# Binding the helices and tail of a Gaiavirus HTH binding protein

The site on this Gaiavirus HTH binding protein poses a mixed chemical problem. Nonpolar side chains on short helices lie beside an extended loop that presents charges, hydroxyls, prolines and exposed backbone. A binder must cover the former while finding partners for the polar groups it shields from water.

Target sequence: MPQFIDDPRWSTENVSKIMQHNGIHSPADLAKAIPISRATLYRAFGTNWSGRATERLVEAIAVRFRVPSYLLVKESPCSAPQPTKRPESGKRNRSGSRGDR

Starting design, a 91-residue minibinder: SELEEALREMERAARSFEAMMRRIVAGEAPAEALMRRAFKKLQEVGLKAYFEYSGNEEILRKYEKMARRLLRIYLRARRVLRRRLRRERAQ

Predicted starting complex, target first:
Amino acid sequence: MPQFIDDPRWSTENVSKIMQHNGIHSPADLAKAIPISRATLYRAFGTNWSGRATERLVEAIAVRFRVPSYLLVKESPCSAPQPTKRPESGKRNRSGSRGDR
Amino acid sequence: SELEEALREMERAARSFEAMMRRIVAGEAPAEALMRRAFKKLQEVGLKAYFEYSGNEEILRKYEKMARRLLRIYLRARRVLRRRLRRERAQ
Repeated sequence: MPQFIDDPRWSTENVSKIMQHNGIHSPADLAKAIPISRATLYRAFGTNWSGRATERLVEAIAVRFRVPSYLLVKESPCSAPQPTKRPESGKRNRSGSRGDR
Repeated sequence: SELEEALREMERAARSFEAMMRRIVAGEAPAEALMRRAFKKLQEVGLKAYFEYSGNEEILRKYEKMARRLLRIYLRARRVLRRRLRRERAQ
């Protein structure tokens, strides 16, 4: 898993292309190819690779089909979550009286 | 040859990627869009290599080496951008 990606999501498009290229058209096909539970694979196919990319499944696909793991996931945003801005400090202006900055 | 053609394509992609990284580091806006474009470009090149050169271990090995180098450059640019965004928020 690329270290710069926290809580990665699948790249639906890229995963689909890799599956199609390798003749994987169903979760049963994939279950024959990698050591991952059928329940997990059915869920991944059932959601059309739209959700969270679990590390174990990413690694299994990357190893089996010999692709770098970064091909399987979306780019994570660079900006941190937008925390609430610092509370407006009315004291800054009020306490400084009228001779302020 | 097929190897020579692959190497030229890889070098062209690497130059394009590095140019985008330099723009981000230089402060060009919109930096997040450029980061996204760069990552998608790296993925597009990787998929092309995988599909066009499947079964050619030497070409794929050289591509993997290039991709690792470019991802390292990406991480550096990402750190620069995250620091810049943090400073802007702290102003």

Every structure and outcome here is computed, and none is measured.

Initially, binder helix 2 lays F39, L42 and Q43 against target Y70, while its L47, Y50 and F51 reach the helix bearing target N14 to N22. From binder helix 3, Y74 and R78 meet target E75 in the tail. All mutations are in the binder, and each step is made from, and compared with, the running best.

## Step 1: L47F and Y74W

With L47F and Y74W, computed binding goes down sharply. F47 keeps the leucine's contacts with target N14 and L71 and adds K17 and I18. W74 rests on target P77 but gives up the tyrosine's hydrogen bond to E75, and binder E32 and R78 also lose hydrogen bonds to the tail. Extra nonpolar contact apparently fails to repay these losses.

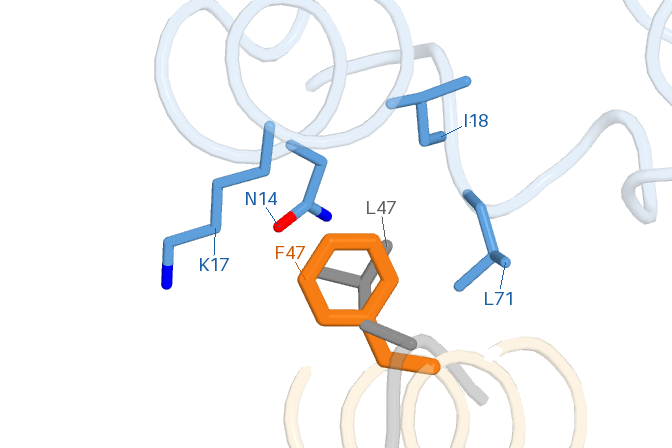
L47F near target N14, K17, I18 and L71, with the old side chain gray, the new one orange and target residues blue. Here and below, any dashes link polar atoms that lie close in one sampled model; only those that persist from model to model count as bonds in the text.

## Step 2: L42D and L75K

The pair L42D and L75K is disfavored by the calculation. In a shifted pose, D42 still lies against target Y70 and now hydrogen-bonds to it, whereas K75 abandons the leucine's contact with target F4. Both mutations put a charge where a leucine met an aromatic ring, and the cost of stripping water from it may outweigh the new bonds.

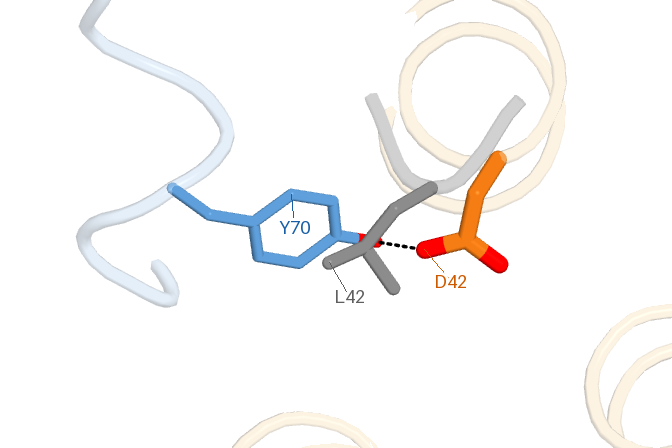
L42D beside target Y70, with the old binder laid onto the new pose.

## Step 3: L42K and Y74F

L42K with Y74F comes out far behind in the prediction. No reliable binding geometry emerges, so only the starting contacts can guide interpretation. Lysine brings a charge to the position facing target Y70, and phenylalanine lacks the hydroxyl that bonded to target E75. Either could be responsible.

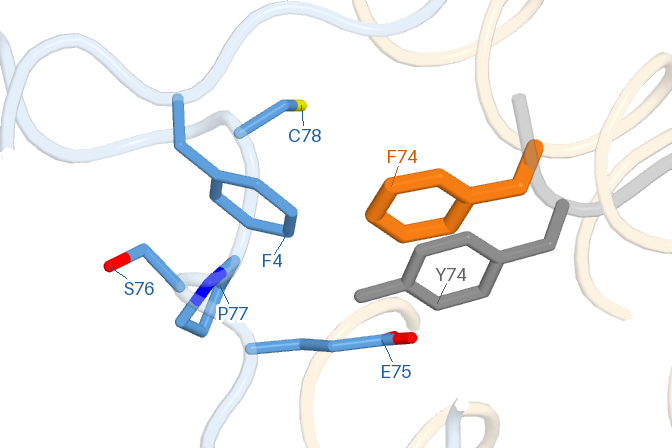
Y74F with target F4, E75, S76, P77 and C78.

## Step 4: F39L and R82E

Predicted affinity decreases greatly with F39L and R82E. Binder F39 had spanned target F4, Y70, K74 and E75, but the smaller leucine only grazes S76. E82 loses the arginine's contact with target C78, the pose moves, and binder E32 releases target S79. A broad ring seems better suited to bridging these separate parts of the target.

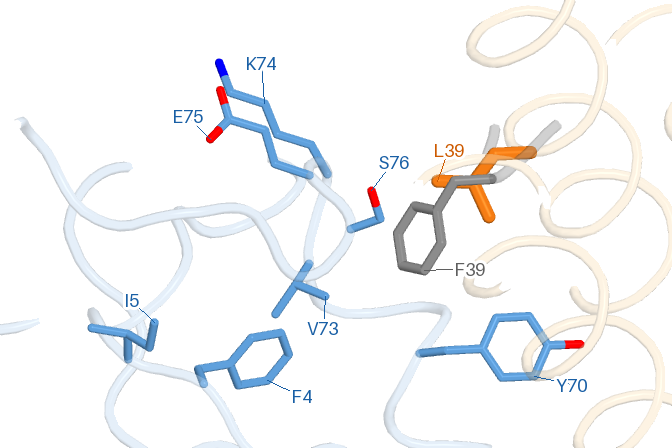
F39L among target F4, Y70, K74, E75 and S76.

## Step 5: F39K and R78M

The modelled interaction gets much weaker under F39K and R78M. K39 hydrogen-bonds to the target K74 backbone and touches E75, but no longer covers F4 or Y70. As the binder shifts, M78 finds target I5 and P77. Being neutral and nonpolar, it cannot replace the arginine's salt bridge to E75 or its hydrogen bond to the S76 backbone.

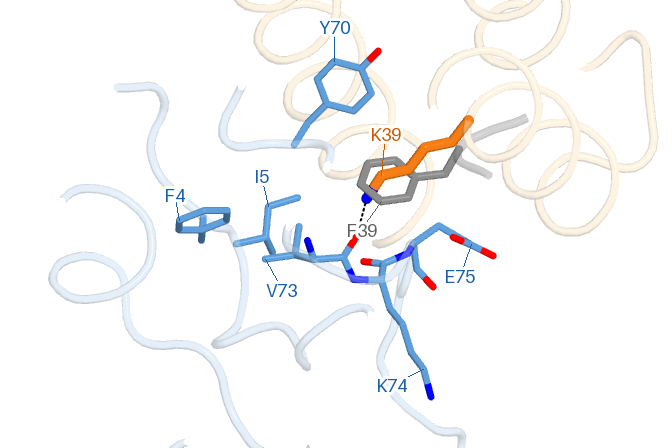
F39K near target F4, Y70, K74 and E75.

## Step 6: L71A and R78V

For L71A and R78V, computed binding goes down. Alanine at binder position 71 no longer reaches target Y70, and V78 trades the arginine's polar bonds for contact with target P77. The displaced binder gains a salt bridge from its E64 to target R66, evidently too little to offset shortening both side chains.

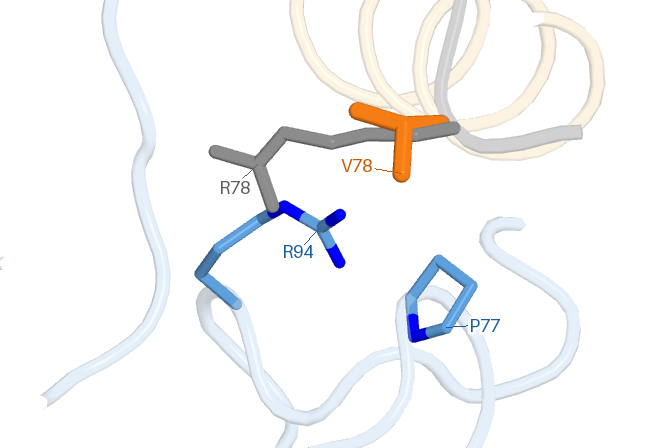
R78V with target P77 and R94, the old binder laid onto the new pose.

## Step 7: E32K and L42D

The calculation strongly disfavors E32K with L42D. K32 loses the glutamate's hydrogen bonds to target S79 and merely brushes C78, while D42 now hardly meets target Y70. The binder repositions, bringing its F17, M21 and I24 onto the target, and its Y50 leaves target H21. Aspartate's bonds to Y70 in step 2 thus appear to depend on context.

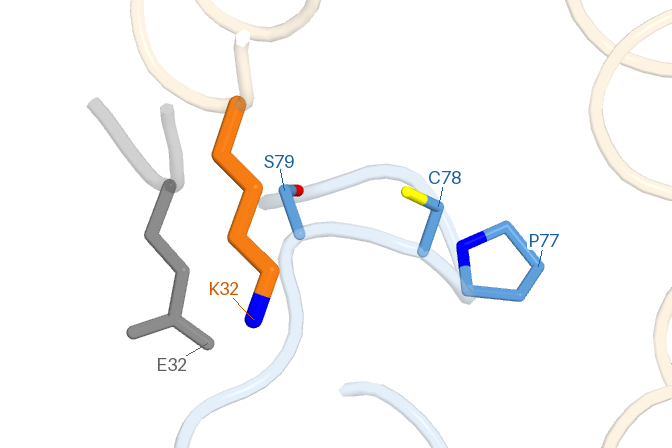
E32K near target P77, C78 and S79.

## Step 8: L7R and A29E

Predicted affinity increases with L7R and A29E, and both are carried forward in a new running best. Neither position, in helix 1 and a loop respectively, holds a steady target contact before or after. Elsewhere, binder R78 gains contact with target F4, which binder L71 and Y74 also touch in this model, while binder F39 leaves target Y70. The contacts do not explain the gain, which may be indirect.

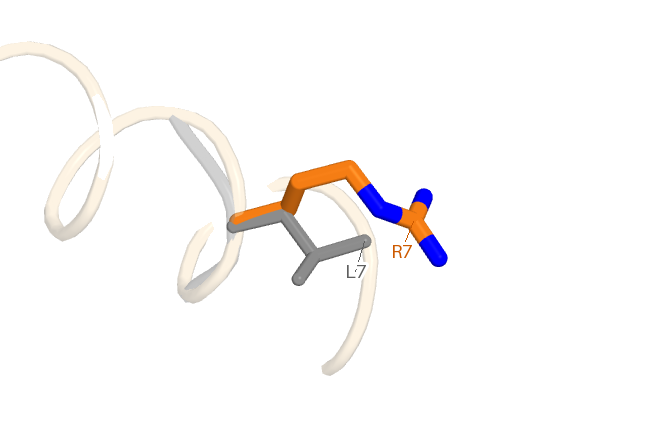
L7R, with the old binder laid onto the new pose and no target residue close enough to draw.

## Step 9: L71K and R78M

L71K and R78M make the modelled interaction far weaker. Binder position 71 leaves target F4 and only skims S69. M78 retains target C78 but forfeits the E75 salt bridge and the hydrogen bonds to the F4, S76 and P77 backbone. Binder R36 picks up E75 in the altered pose, which suggests that charge pairing alone cannot replace this network.

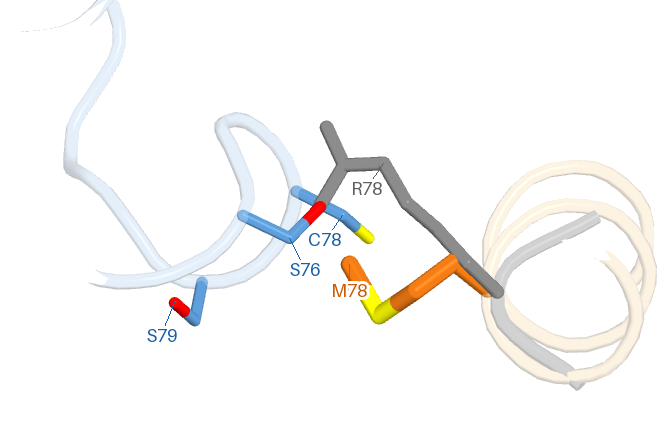
R78M beside target S76, C78 and S79, with the old binder laid onto the new pose.

## Step 10: A49G and S54T

The design carrying A49G and S54T comes out behind in the prediction. Neither position touches the target steadily in either model, yet binder Y74 and R78 both lose their polar bonds to target E75. Glycine may loosen helix 2, although the contacts reveal no direct route to that distant change.

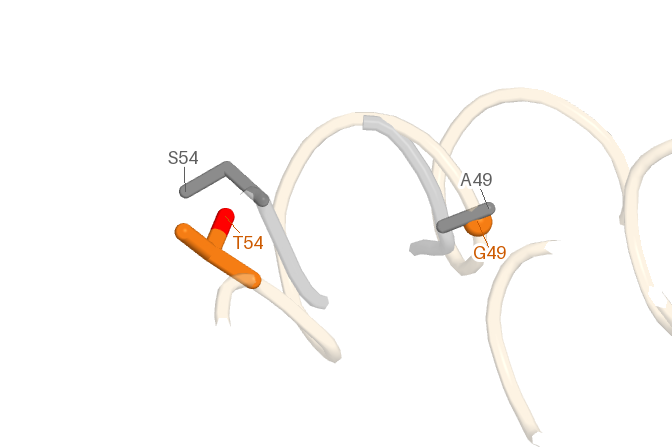
S54T and A49G, with no target residue close enough to draw.

## Step 11: F51E and L71K

Computed binding goes down steeply with F51E and L71K. The phenylalanine had covered target K17, I18 and H21, whereas glutamate makes only glancing contact with K17 and H21. K71 exchanges target F4 for a hydrogen bond to S69, and the pose shifts. Nonpolar contact is lost at both positions, so this step cannot apportion the cost.

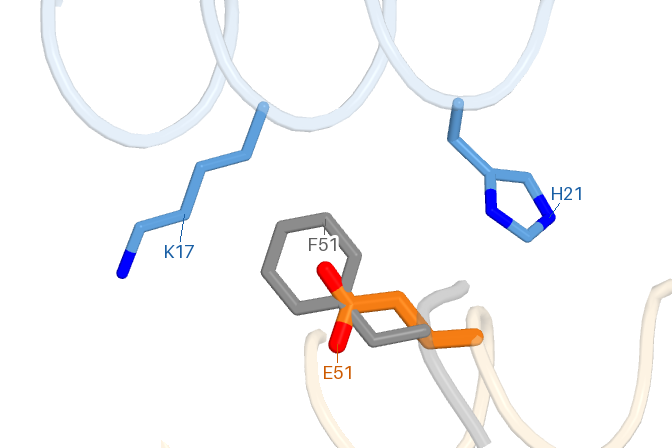
F51E near target K17 and H21, with the old binder laid onto the new pose.

## Step 12: E32I and Y74I

With E32I and Y74I, predicted affinity decreases markedly. Binder E32 was by now only at the fringe of target C78 and S79, and isoleucine makes no lasting contact. I74 meets target P77 in place of F4 and E75, and binder F39, L71 and L75 also leave F4 as the pose moves. Each replacement of Y74 has removed its hydroxyl, hinting that this group matters.

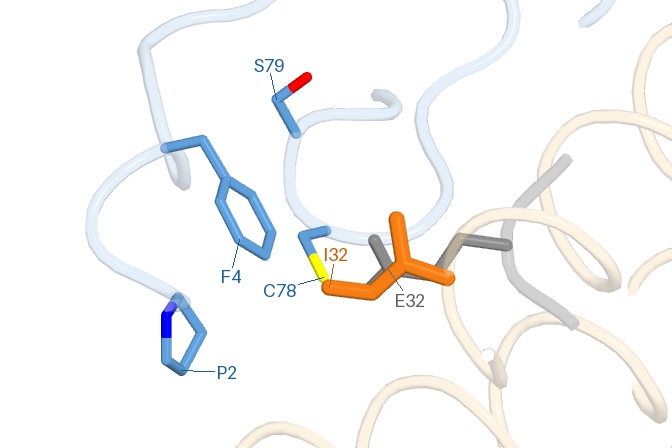
E32I with target P2, F4, C78 and S79.

## Step 13: F39Y and R89M

F39Y and R89M are disfavored by the calculation. The added hydroxyl lets Y39 hydrogen-bond to the backbone of target Y70 and V73, but the ring leaves target F4, as do binder L71, Y74 and L75 in the shifted complex. M89 loses a marginal contact with target P81. The new bonds may come at the expense of nonpolar burial.

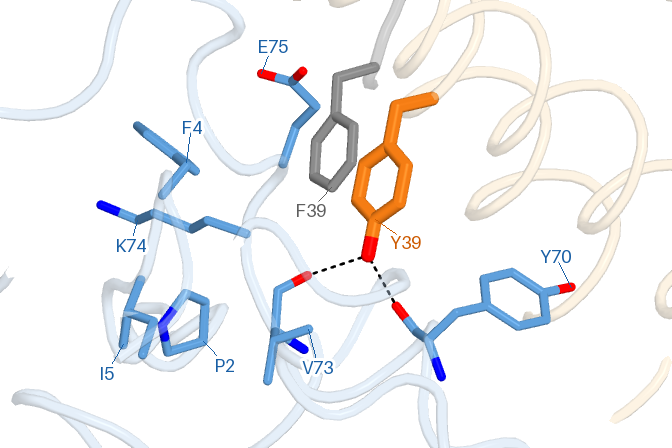
F39Y among target F4, Y70, V73, K74 and E75.

## Step 14: R36A and R68N

The modelled interaction gets considerably weaker with R36A and R68N. Binder position 36 remains at the edge of target E75, position 68 stays clear of the target, and binder R78 loses its hydrogen bond to the target P77 backbone. So small a change leaves the large effect unexplained, though removing positive charge near E75 could contribute.

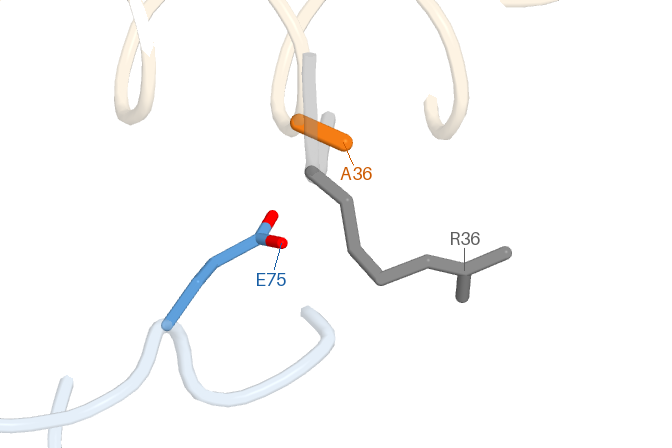
R36A beside target E75.

## Step 15: G27S and F51E

G27S with F51E comes out ahead in the prediction, and both mutations join the running best. S27 sits in a loop without steady target contact, and E51 again only brushes target K17 and H21. The binder resettles, with its F39 moving from target F4 to Y70 and S76, and its L47 gaining target K17.

The ring at position 51 is therefore dispensable here, which points toward L71K as the liability in step 11. Neither G27S nor F51E is tested alone, so the gain belongs to the pair.

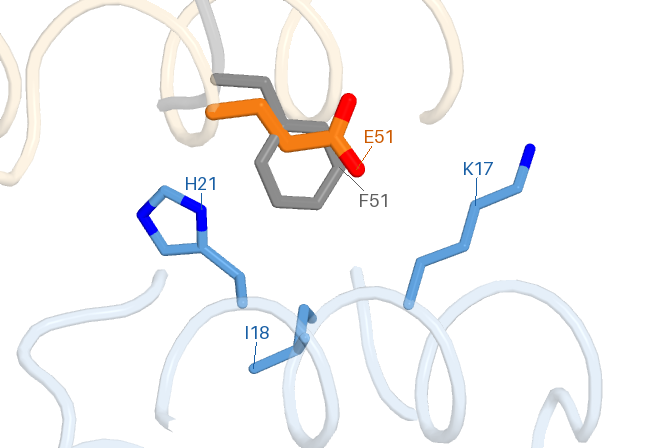
F51E with target K17, I18 and H21.

## Step 16: L42S and L60I

For L42S and L60I, computed binding goes down a long way. S42 replaces nonpolar contact with target Y70 by a hydrogen bond from its own backbone, and I60 loses the leucine's contact with target R66. The pose shifts, and binder F39 and Y74 release target S76. Like the earlier polar replacements of L42, serine probably covers the Y70 ring poorly.

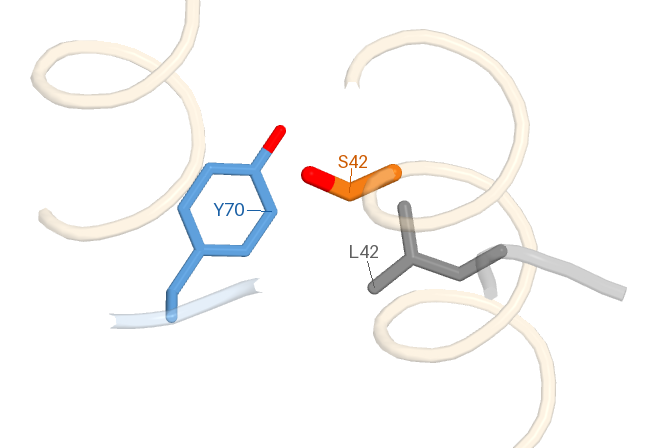
L42S beside target Y70.

## The resulting design and what the target favors

The overall best, from step 15, carries L7R, G27S, A29E and F51E. It comes out far ahead of the start in the prediction, with a confidently modelled interface.

Final sequence: SELEEARREMERAARSFEAMMRRIVASEEPAEALMRRAFKKLQEVGLKAYEEYSGNEEILRKYEKMARRLLRIYLRARRVLRRRLRRERAQ

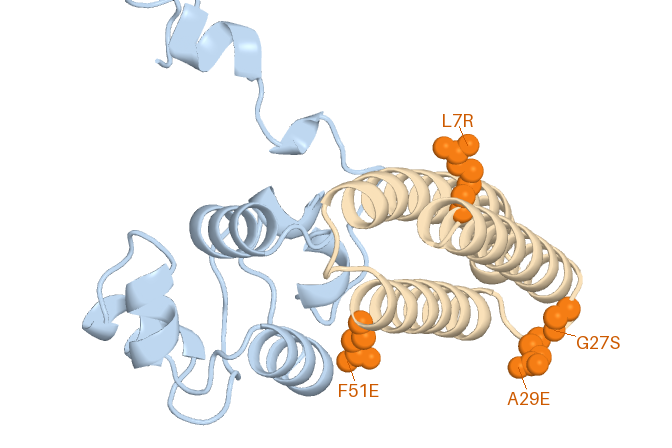
The final complex, with the target pale blue, the binder pale orange and side chains differing from the start as orange spheres.

The predictions favor nonpolar cover around target Y70, supplied by phenylalanine at binder position 39 and leucines at 42 and 71. Along the tail, they favor binder Y74 and R78, which finally hydrogen-bond to target S76 and, for R78, the P77 backbone.

Other positions are supported mainly by their modelled contacts. Binder Q43 bonds to the backbone of target Y70 and V73, and binder L47 covers target N14, K17, I18 and L71. Binder Y50 lies against target I18, H21 and V67 while bonding to N22 and the F65 backbone. Binder E57 and E64 pair with target R66, despite the like charge of binder R61 nearby.

Because mutations come in pairs, each preference is an inference. The calculations favor confining new charges to peripheral positions such as 7, 29 and 51. They argue against polar or small residues at 42 and 71, against replacing F39, and against removing the hydrogen-bonding groups of Y74 and R78.